# Side-chain swaps in a minibinder against a FAS1-like dehydratase domain

The binder covers an exposed strand edge of its target, together with the helices and loops beside it, on a surface that mixes hydrophobic and charged side chains. The target is a FAS1-like dehydratase domain-containing protein from Actinomycetes. All structures and binding outcomes here come from computation, and none from experiment.

Target sequence: MSIVDDEVLAMVGVKGSLRVAPLPLDASTLRRFVHGVMEGNPVHWDEASAQASRYGQVVAPPLWPSHAFVRPSGAHADPLEQLNVDADWDGAAGELFGQLPPVPISLGRLLNGGTSAEFYQLPTIGDVISAQSEYVEIVEREGRTGPMVIVRVLTVYKNQHDHLLSHVTNSLIYR

Starting binder, 68 residues: RPRVEVFQFQFDPDTTMVVVRVTPDDDDDDEFVLVVFVFPGGGEEFEVEARVTRKDDDTWRVDIEPKF

The predicted pose of the binder on its target:
Amino acid sequence: MSIVDDEVLAMVGVKGSLRVAPLPLDASTLRRFVHGVMEGNPVHWDEASAQASRYGQVVAPPLWPSHAFVRPSGAHADPLEQLNVDADWDGAAGELFGQLPPVPISLGRLLNGGTSAEFYQLPTIGDVISAQSEYVEIVEREGRTGPMVIVRVLTVYKNQHDHLLSHVTNSLIYR
Amino acid sequence: RPRVEVFQFQFDPDTTMVVVRVTPDDDDDDEFVLVVFVFPGGGEEFEVEARVTRKDDDTWRVDIEPKF
């Protein structure tokens, strides 16, 4: 019995809604984020250090756009952290990936299978982040404890000028 | 060229936090932090692989893959 049938494969190419962060990146949000991940590089908050750097201005770390849609108290939280803890794909995935519809997979255990990220341009103060997610790959594999399905979700992050900041592929493992 | 450091610590009983710190060159002024949370069921520690690939002067790829 193939778990990845035609109904499941039809989900490849399905996109969530375009999300636009409600507030531009500001210094206090950035400082809270970098403090929460124990980053000590002053280019993220100190104007003089940032001006002396190759960036010439204060910049956010490369993966910050994925946190632009997290609630204010979630400075330490990766969006996928909520998926692993809750194991409720239908609710959490909808909120995290712009209302992507659930994949009809009959395996009930969901794990974080990793992240691949490409970074093109660091966010700067004042950037308004947009994000759109898409199912880009669904494959069935034989795992150590039985069959598993890997679902890959690509999220593209841009600023208000349509500049590509990054894209991030999250792998979700059903088993 | 880039220096990659991976830190792993228990965030709570069911959550392991993985922080990947990338230093694009030996000059500390250009350090970055990438935060990746990887959550095994049951809160057990596990191995991760982190790969950093430079695609061109300003473009980086980071791959984080857990080993269960």

In the starting model, the binder's fifth strand pairs with the target's edge, with binder W60, V62 and I64 making backbone hydrogen bonds to target F119, A117 and T115. Each variant is built on and compared with the reference, the best design so far.

## Variant 1

With L to W at position 34, F to S at 39 and D to G at 63, predicted binding drops sharply. No reliable pose emerges. In the reference, binder loop residue L34 rests on target L63 and F119, F39 grazes target N112, and D63 hydrogen-bonds to target S116. Tryptophan may crowd the loop, and glycine may loosen the pairing strand, but these effects cannot be separated.

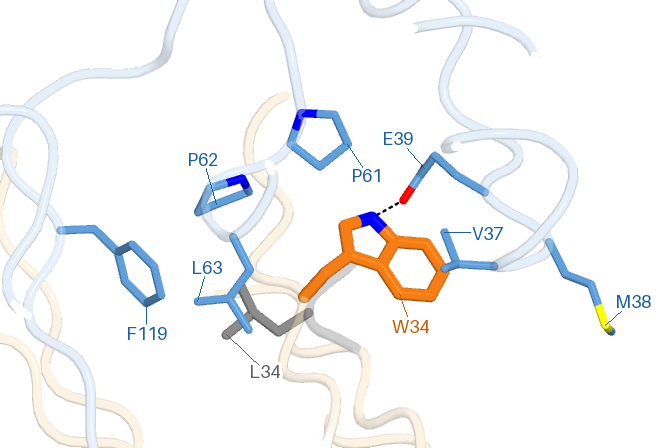
L to W at binder position 34 near target L63 and F119, with the old side chain gray, the new one orange and target residues blue. These views use one predicted model apiece and draw its polar contacts as dashes; the discussion ignores those that don't recur across predictions.

## Variant 2

Swapping K to R at position 55, T to N at 59 and P to E at 66 likely makes a poorer binder. Binder K55 normally forms a salt bridge with target E118, while T59 and P66 lie against target Y120 and G113. Arginine keeps the charge, but the uncertain pose leaves open whether the bridge survives.

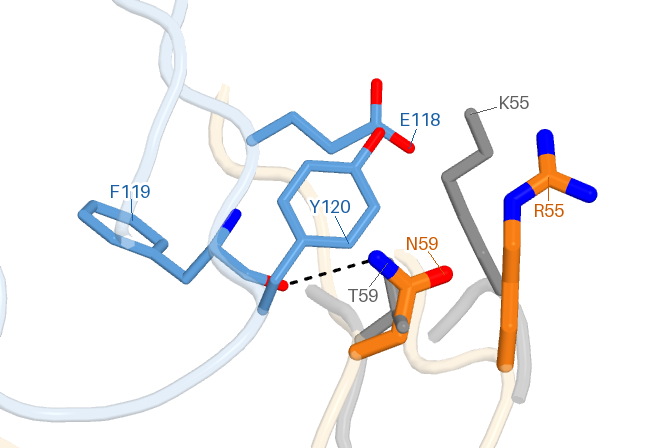
T to N at binder position 59 and K to R at 55, with target E118, F119 and Y120.

## Variant 3

Should the binder carry F to M at position 32, L to I at 34 and F to Y at 37, its affinity is expected to hold steady. The pose moves. Binder M32 only brushes target P62, where phenylalanine packed, and I34 leaves target L63 and F119 for V37. Binder Y37 rests on target N112, replacing a backbone hydrogen bond. These exchanges may roughly cancel, and the reference stays.

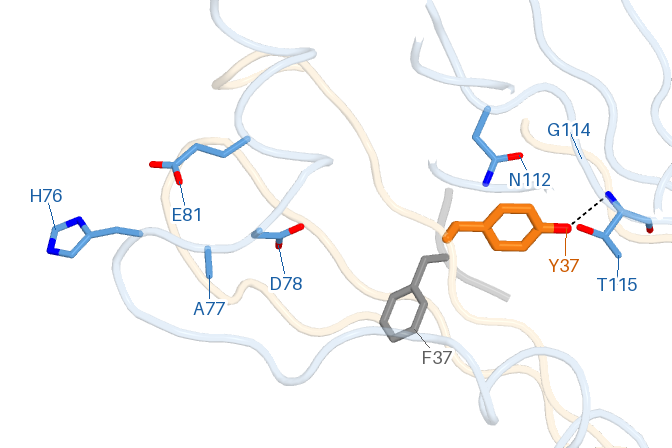
F to Y at binder position 37, with target N112, G114 and T115 among the residues drawn.

## Variant 4

The swaps V to Q at position 36, W to F at 60 and F to Y at 68 produce tighter predicted binding. In a shifted pose, binder F60 keeps the backbone bond to target F119 and now packs against F119 and P62, suggesting that the smaller ring fits well. Binder Y68 settles on target L111 and hydrogen-bonds to the N112 backbone, both barely reached by phenylalanine, which has no hydroxyl to offer. Binder Q36 loses valine's faint contacts. Credit cannot be divided, and all three swaps enter the reference.

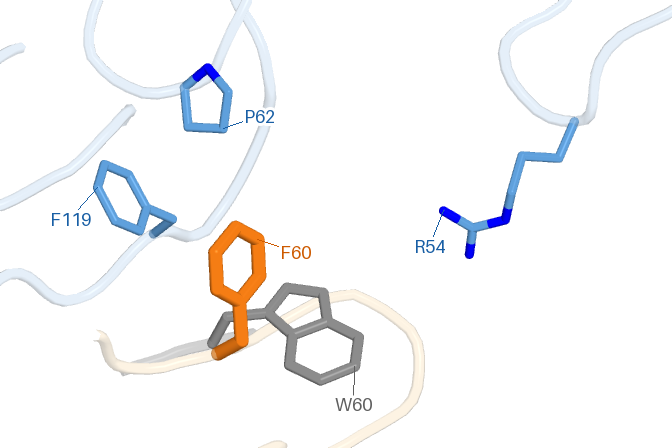
W to F at binder position 60, with target R54, P62 and F119.

## Variant 5

When L to T at position 34 and K to L at 55 are introduced, modelled binding is weakened. The pose cannot be trusted. Binder L34 only skims target P62 and L63 in the reference, whereas K55 pairs with target E118. Leucine cannot form that salt bridge, making its loss a plausible cause.

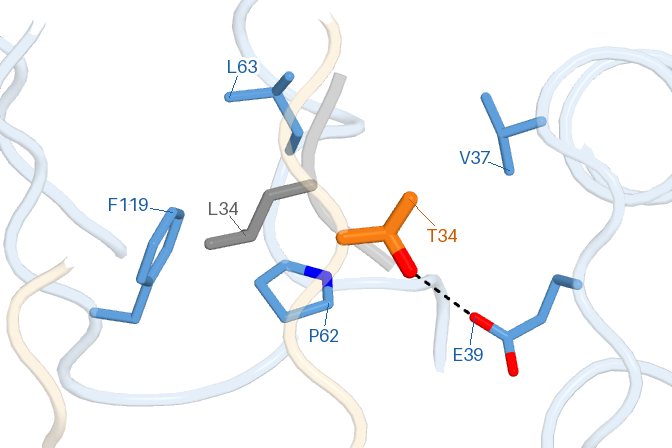
L to T at binder position 34, with target V37, E39, P62, L63 and F119.

## Variant 6

With F to L at position 11, P to L at 40 and G to W at 42, predicted binding goes up. The binder repositions, and its W42, on the third strand, packs against target A87 and L110, where glycine merely grazed target R109. Burying this large ring is a likely benefit, though untested alone. Binder L40 gives up proline's contact with target L83, and position 11 makes no steady target contact either way. This variant becomes the reference.

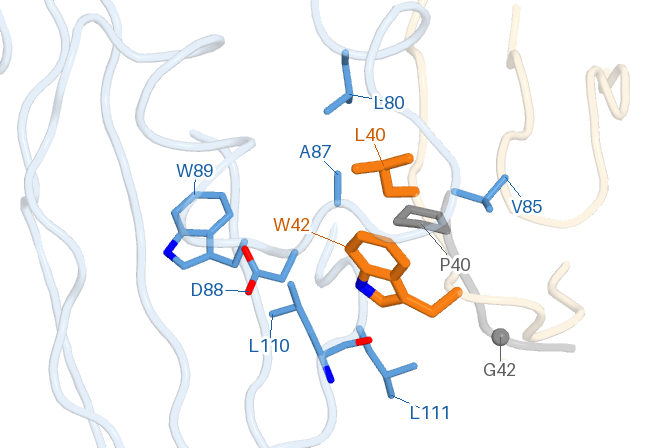
P to L at binder position 40 and G to W at 42, near target L80, A87 and L110.

## Variant 7

Swapping E to D at position 31, F to Y at 37 and D to W at 63 likely gives a weaker binder. The shorter binder D31 loses the salt bridge to target R54, and W63 loses the hydrogen bond to target S116. Binder Y37 keeps target T115 but exchanges L63 for N112. The missing polar bonds could account for the decline.

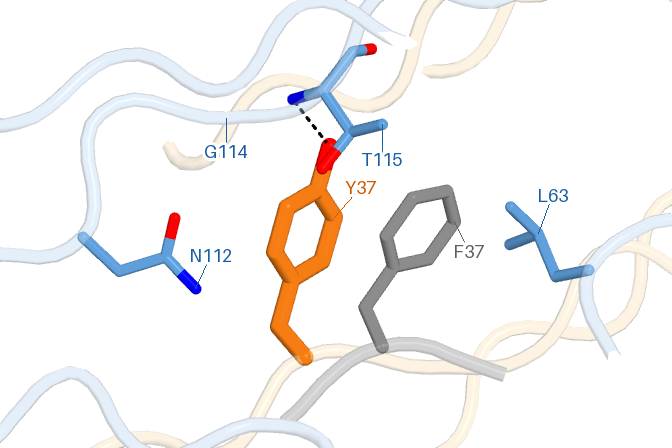
F to Y at binder position 37, with target L63, N112, G114 and T115.

## Variant 8

If the binder carries E to K at position 31 and V to H at 62, its predicted affinity falls steeply. Binder K31 replaces an acid paired with target R54 by a like charge, and instead makes a backbone bond to target N41. Binder H62 preserves valine's contacts with target A117 and F119, though it puts a polar ring in hydrophobic surroundings. Either swap could drive the shifted pose, in which binder V33 and V35 leave target P62 and L63.

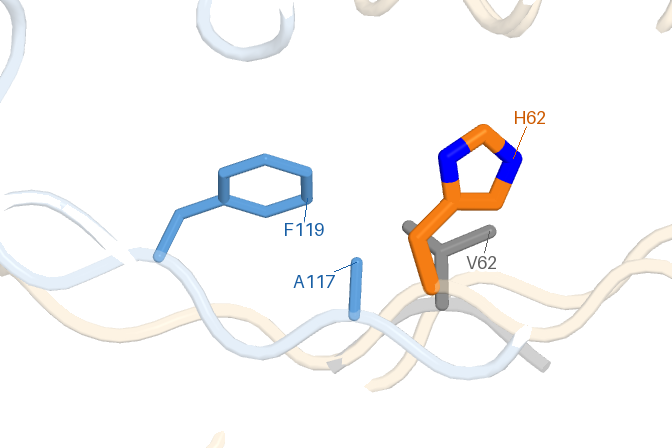
V to H at binder position 62, with target A117 and F119.

## Variant 9

The swaps L to H at position 11, F to H at 39 and Y to V at 68 produce much looser computed binding. As the pose changes, binder position 39 loses its packing on target N112 and G114, and position 68 loses both target L111 and the N112 backbone bond. Position 11 stays off the interface. Support at this end of the target strand seems to matter.

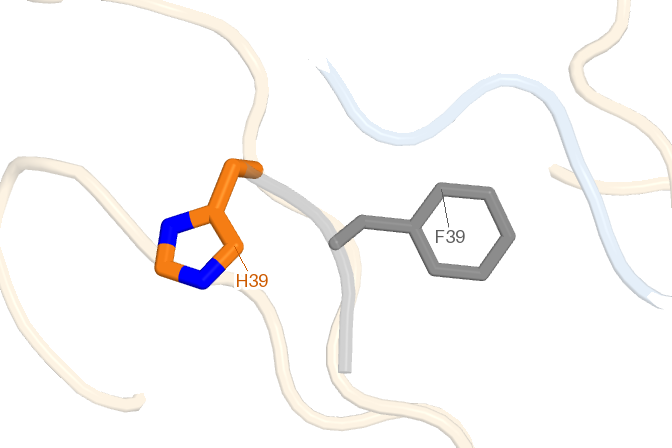
F to H at binder position 39, with the old binder laid onto the new pose and no target residue close enough to draw.

## Variant 10

Introducing F to Y at position 37 and F to D at 39 greatly weakens modelled binding. Binder residue 37 moves from target L63 and T115 to H67, and residue 39 from target N112 and G114 to L80. Since tyrosine at 37 also appears in the neutral variant 3, suspicion falls more on aspartate, whose charge is costly to bury.

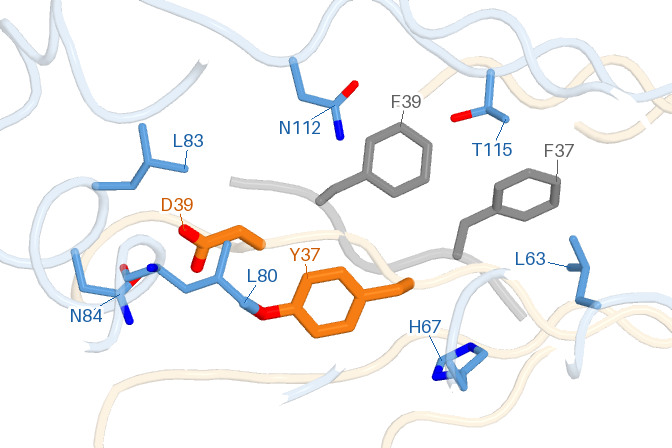
F to Y at binder position 37 and F to D at 39, near target L63, H67, L80 and N112.

## Variant 11

With E to F at position 31 and Q to F at 36, predicted binding stays put. Binder F31 forfeits the salt bridge to target R54, while F36 keeps glutamine's contact with target V37 and adds H67 and L80. Binder R21 also pairs with target E39. The gains may simply offset the loss, and neither swap is kept.

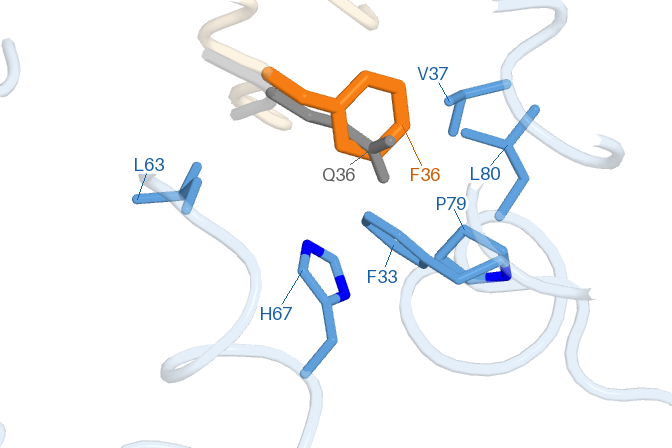
Q to F at binder position 36, with target V37, H67 and L80 among the residues drawn.

## Variant 12

Swapping F to L at position 39 and I to L at 64 likely makes a far better binder. Local contacts do not explain why: binder L39 touches target N112 and G114 more lightly than phenylalanine, and L64 keeps the same backbone bond to target T115. Farther away, binder R21 gains a salt bridge to target E39 and hydrogen bonds to the backbone of target V37 and M38. The leucines may let the binder seat more comfortably, and both join the reference.

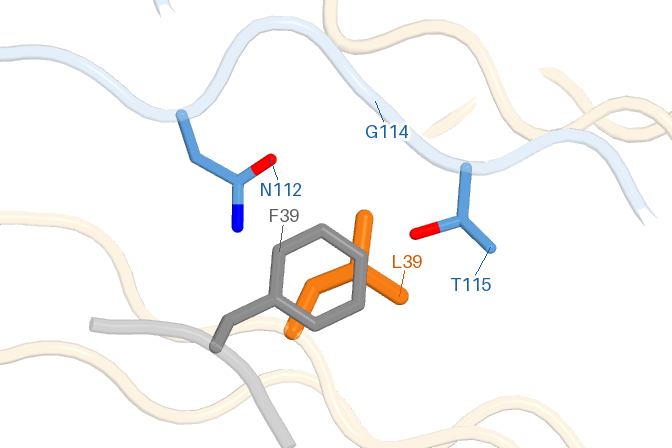
F to L at binder position 39, with target N112, G114 and T115.

## Variant 13

Should the binder carry G to V at position 41 and P to V at 66, its affinity is expected to fall markedly. No dependable pose is found. In the reference, binder P66 lies over target G113 and G114, while G41 makes no steady target contact. Valine at 41 might disturb a backbone shape that glycine permits, but this is conjecture.

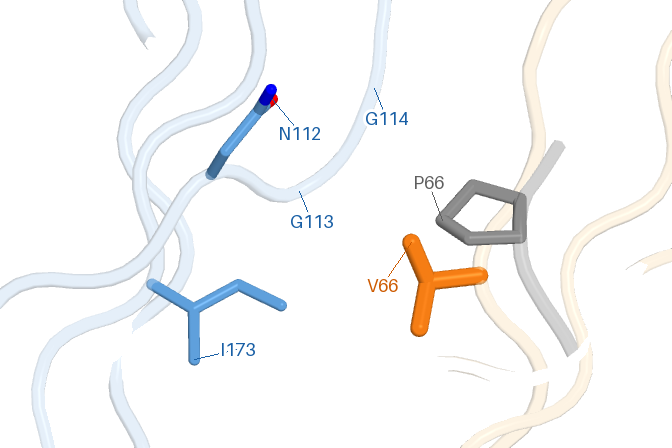
P to V at binder position 66, with target N112, G113, G114 and I173.

## Variant 14

The swaps E to D at position 31, W to R at 42 and P to V at 66 produce looser predicted binding. Binder R42 loses tryptophan's packing on target L110 and N112, and R21 loses its bonds as the pose shifts. Binder V66 still covers target G113 and G114, and D31 gains a salt bridge to target R54. Removing the ring is a plausible cause, consistent with variant 6.

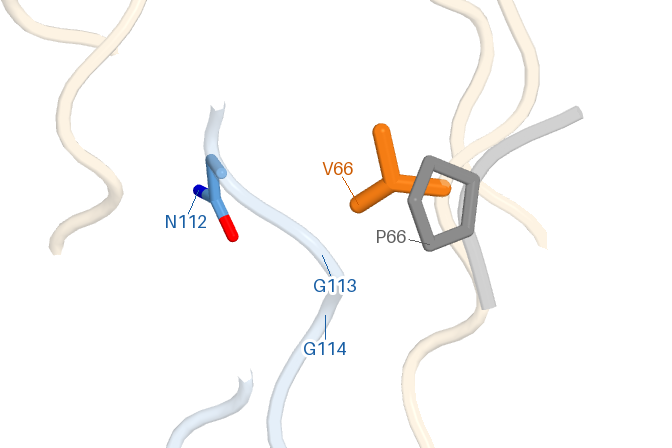
P to V at binder position 66, with target N112, G113 and G114.

## Variant 15

When L to I at position 34, F to N at 60 and R to T at 61 are introduced, modelled binding is severely weakened. The placement is too uncertain to show new contacts. Binder L34 and R61 touch the target only lightly in the reference, whereas F60 packs on target F119. Asparagine, small and polar, probably replaces that ring poorly.

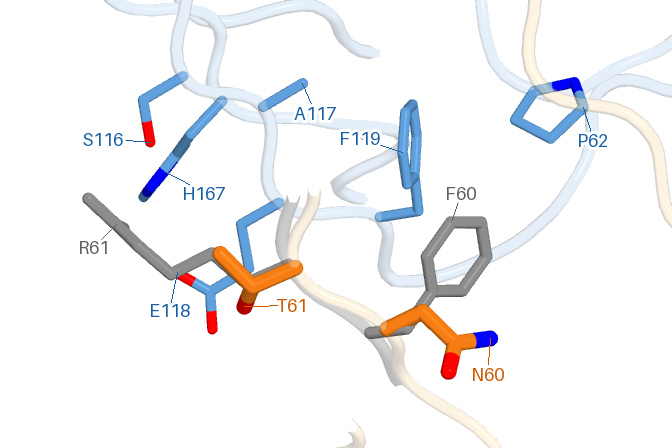
F to N at binder position 60 and R to T at 61, near target P62, E118 and F119.

## Variant 16

With L to T at position 34 and P to V at 66, predicted binding is essentially unchanged. Binder T34 hydrogen-bonds to target E39, which leucine only brushed, while V66 loosens its contact with the target strand. Binder R21 loses its bonds, but F32 gains contacts with target G40 and N41. The reference stands. This tolerance suggests that the accompanying swaps contributed to the declines in variants 5, 13 and 14.

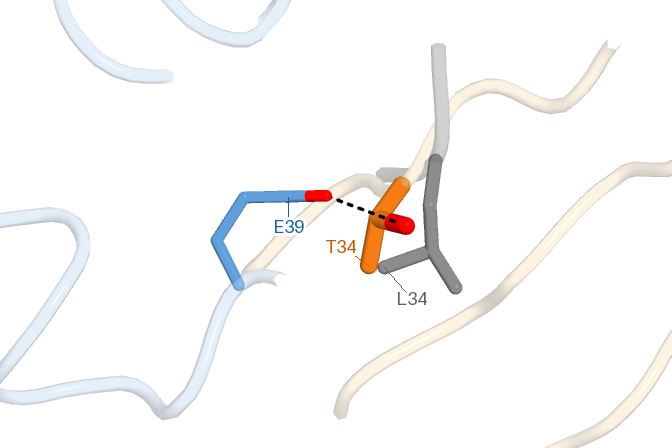
T in place of L at binder position 34, with target E39.

## Variant 17

Swapping F to H at position 37 and E to D at 44 likely gives a far poorer binder. The pose shifts, and binder H37 meets target H67, abandoning phenylalanine's seat on target L63, T115, A117 and F119. Binder D44 loses glutamate's salt bridges to target R109 and R175 and its packing on L111. Greater polarity at 37 and shorter reach at 44 may both contribute.

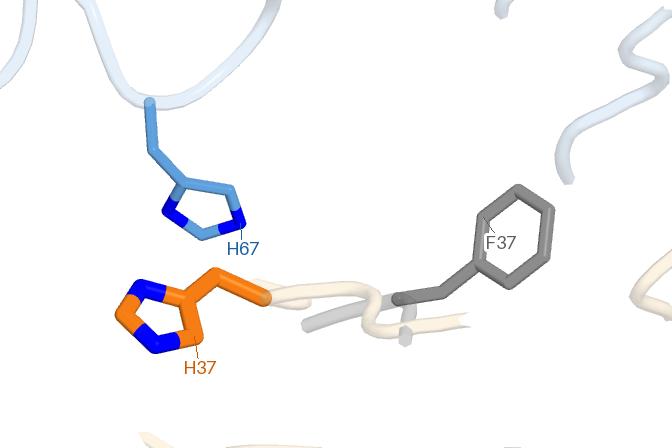
F to H at binder position 37 beside target H67, with the old binder laid onto the new pose.

## The best design and the target's preferences

Variant 12 is best overall, combining the swaps of variants 4, 6 and 12. It has a confidently modelled interface and far better predicted binding than the starting design.

Final binder: RPRVEVFQFQLDPDTTMVVVRVTPDDDDDDEFVLVQFVLLGWGEEFEVEARVTRKDDDTFRVDLEPKY

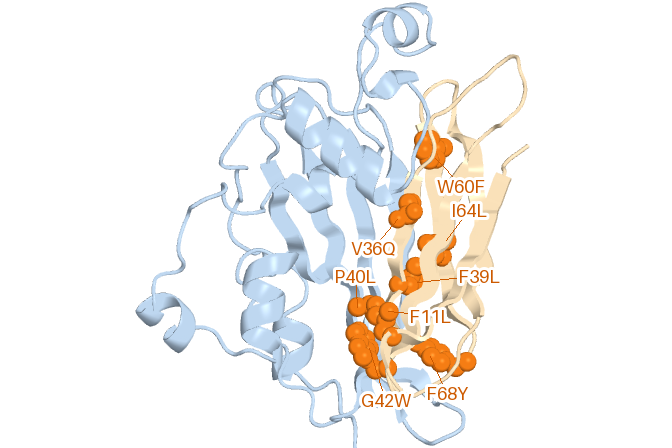
The whole final complex, with the target pale blue, the binder pale orange and side chains that differ from the start as orange spheres.

Because every variant combines swaps, preferences at single positions are inferences. The predictions favor a binder that pairs its backbone, through positions 60, 62 and 64, with target F119, A117 and T115. Around this pairing they favor hydrophobic side chains: phenylalanine at binder 37 and 60 against target F119, valine at 33 and 35 over target P62, leucine at 39 and 64, and tryptophan at 42 on target L110. Tyrosine at binder 68 supplies both packing on target L111 and a hydrogen bond to the N112 backbone.

At the margins, the models favor complementary charges, with binder R21 facing target E39, K55 facing target E118, and E44 reaching target R109 and R175. Binder D63 adds a hydrogen bond to target S116, while positions 34, 36 and 66 tolerate some change. The predictions argue against polar or charged residues at binder 39, histidine at 37, removing the rings at 42, 60 or 68, shortening the acid at 44, and placing a positive charge at 31 near target R54.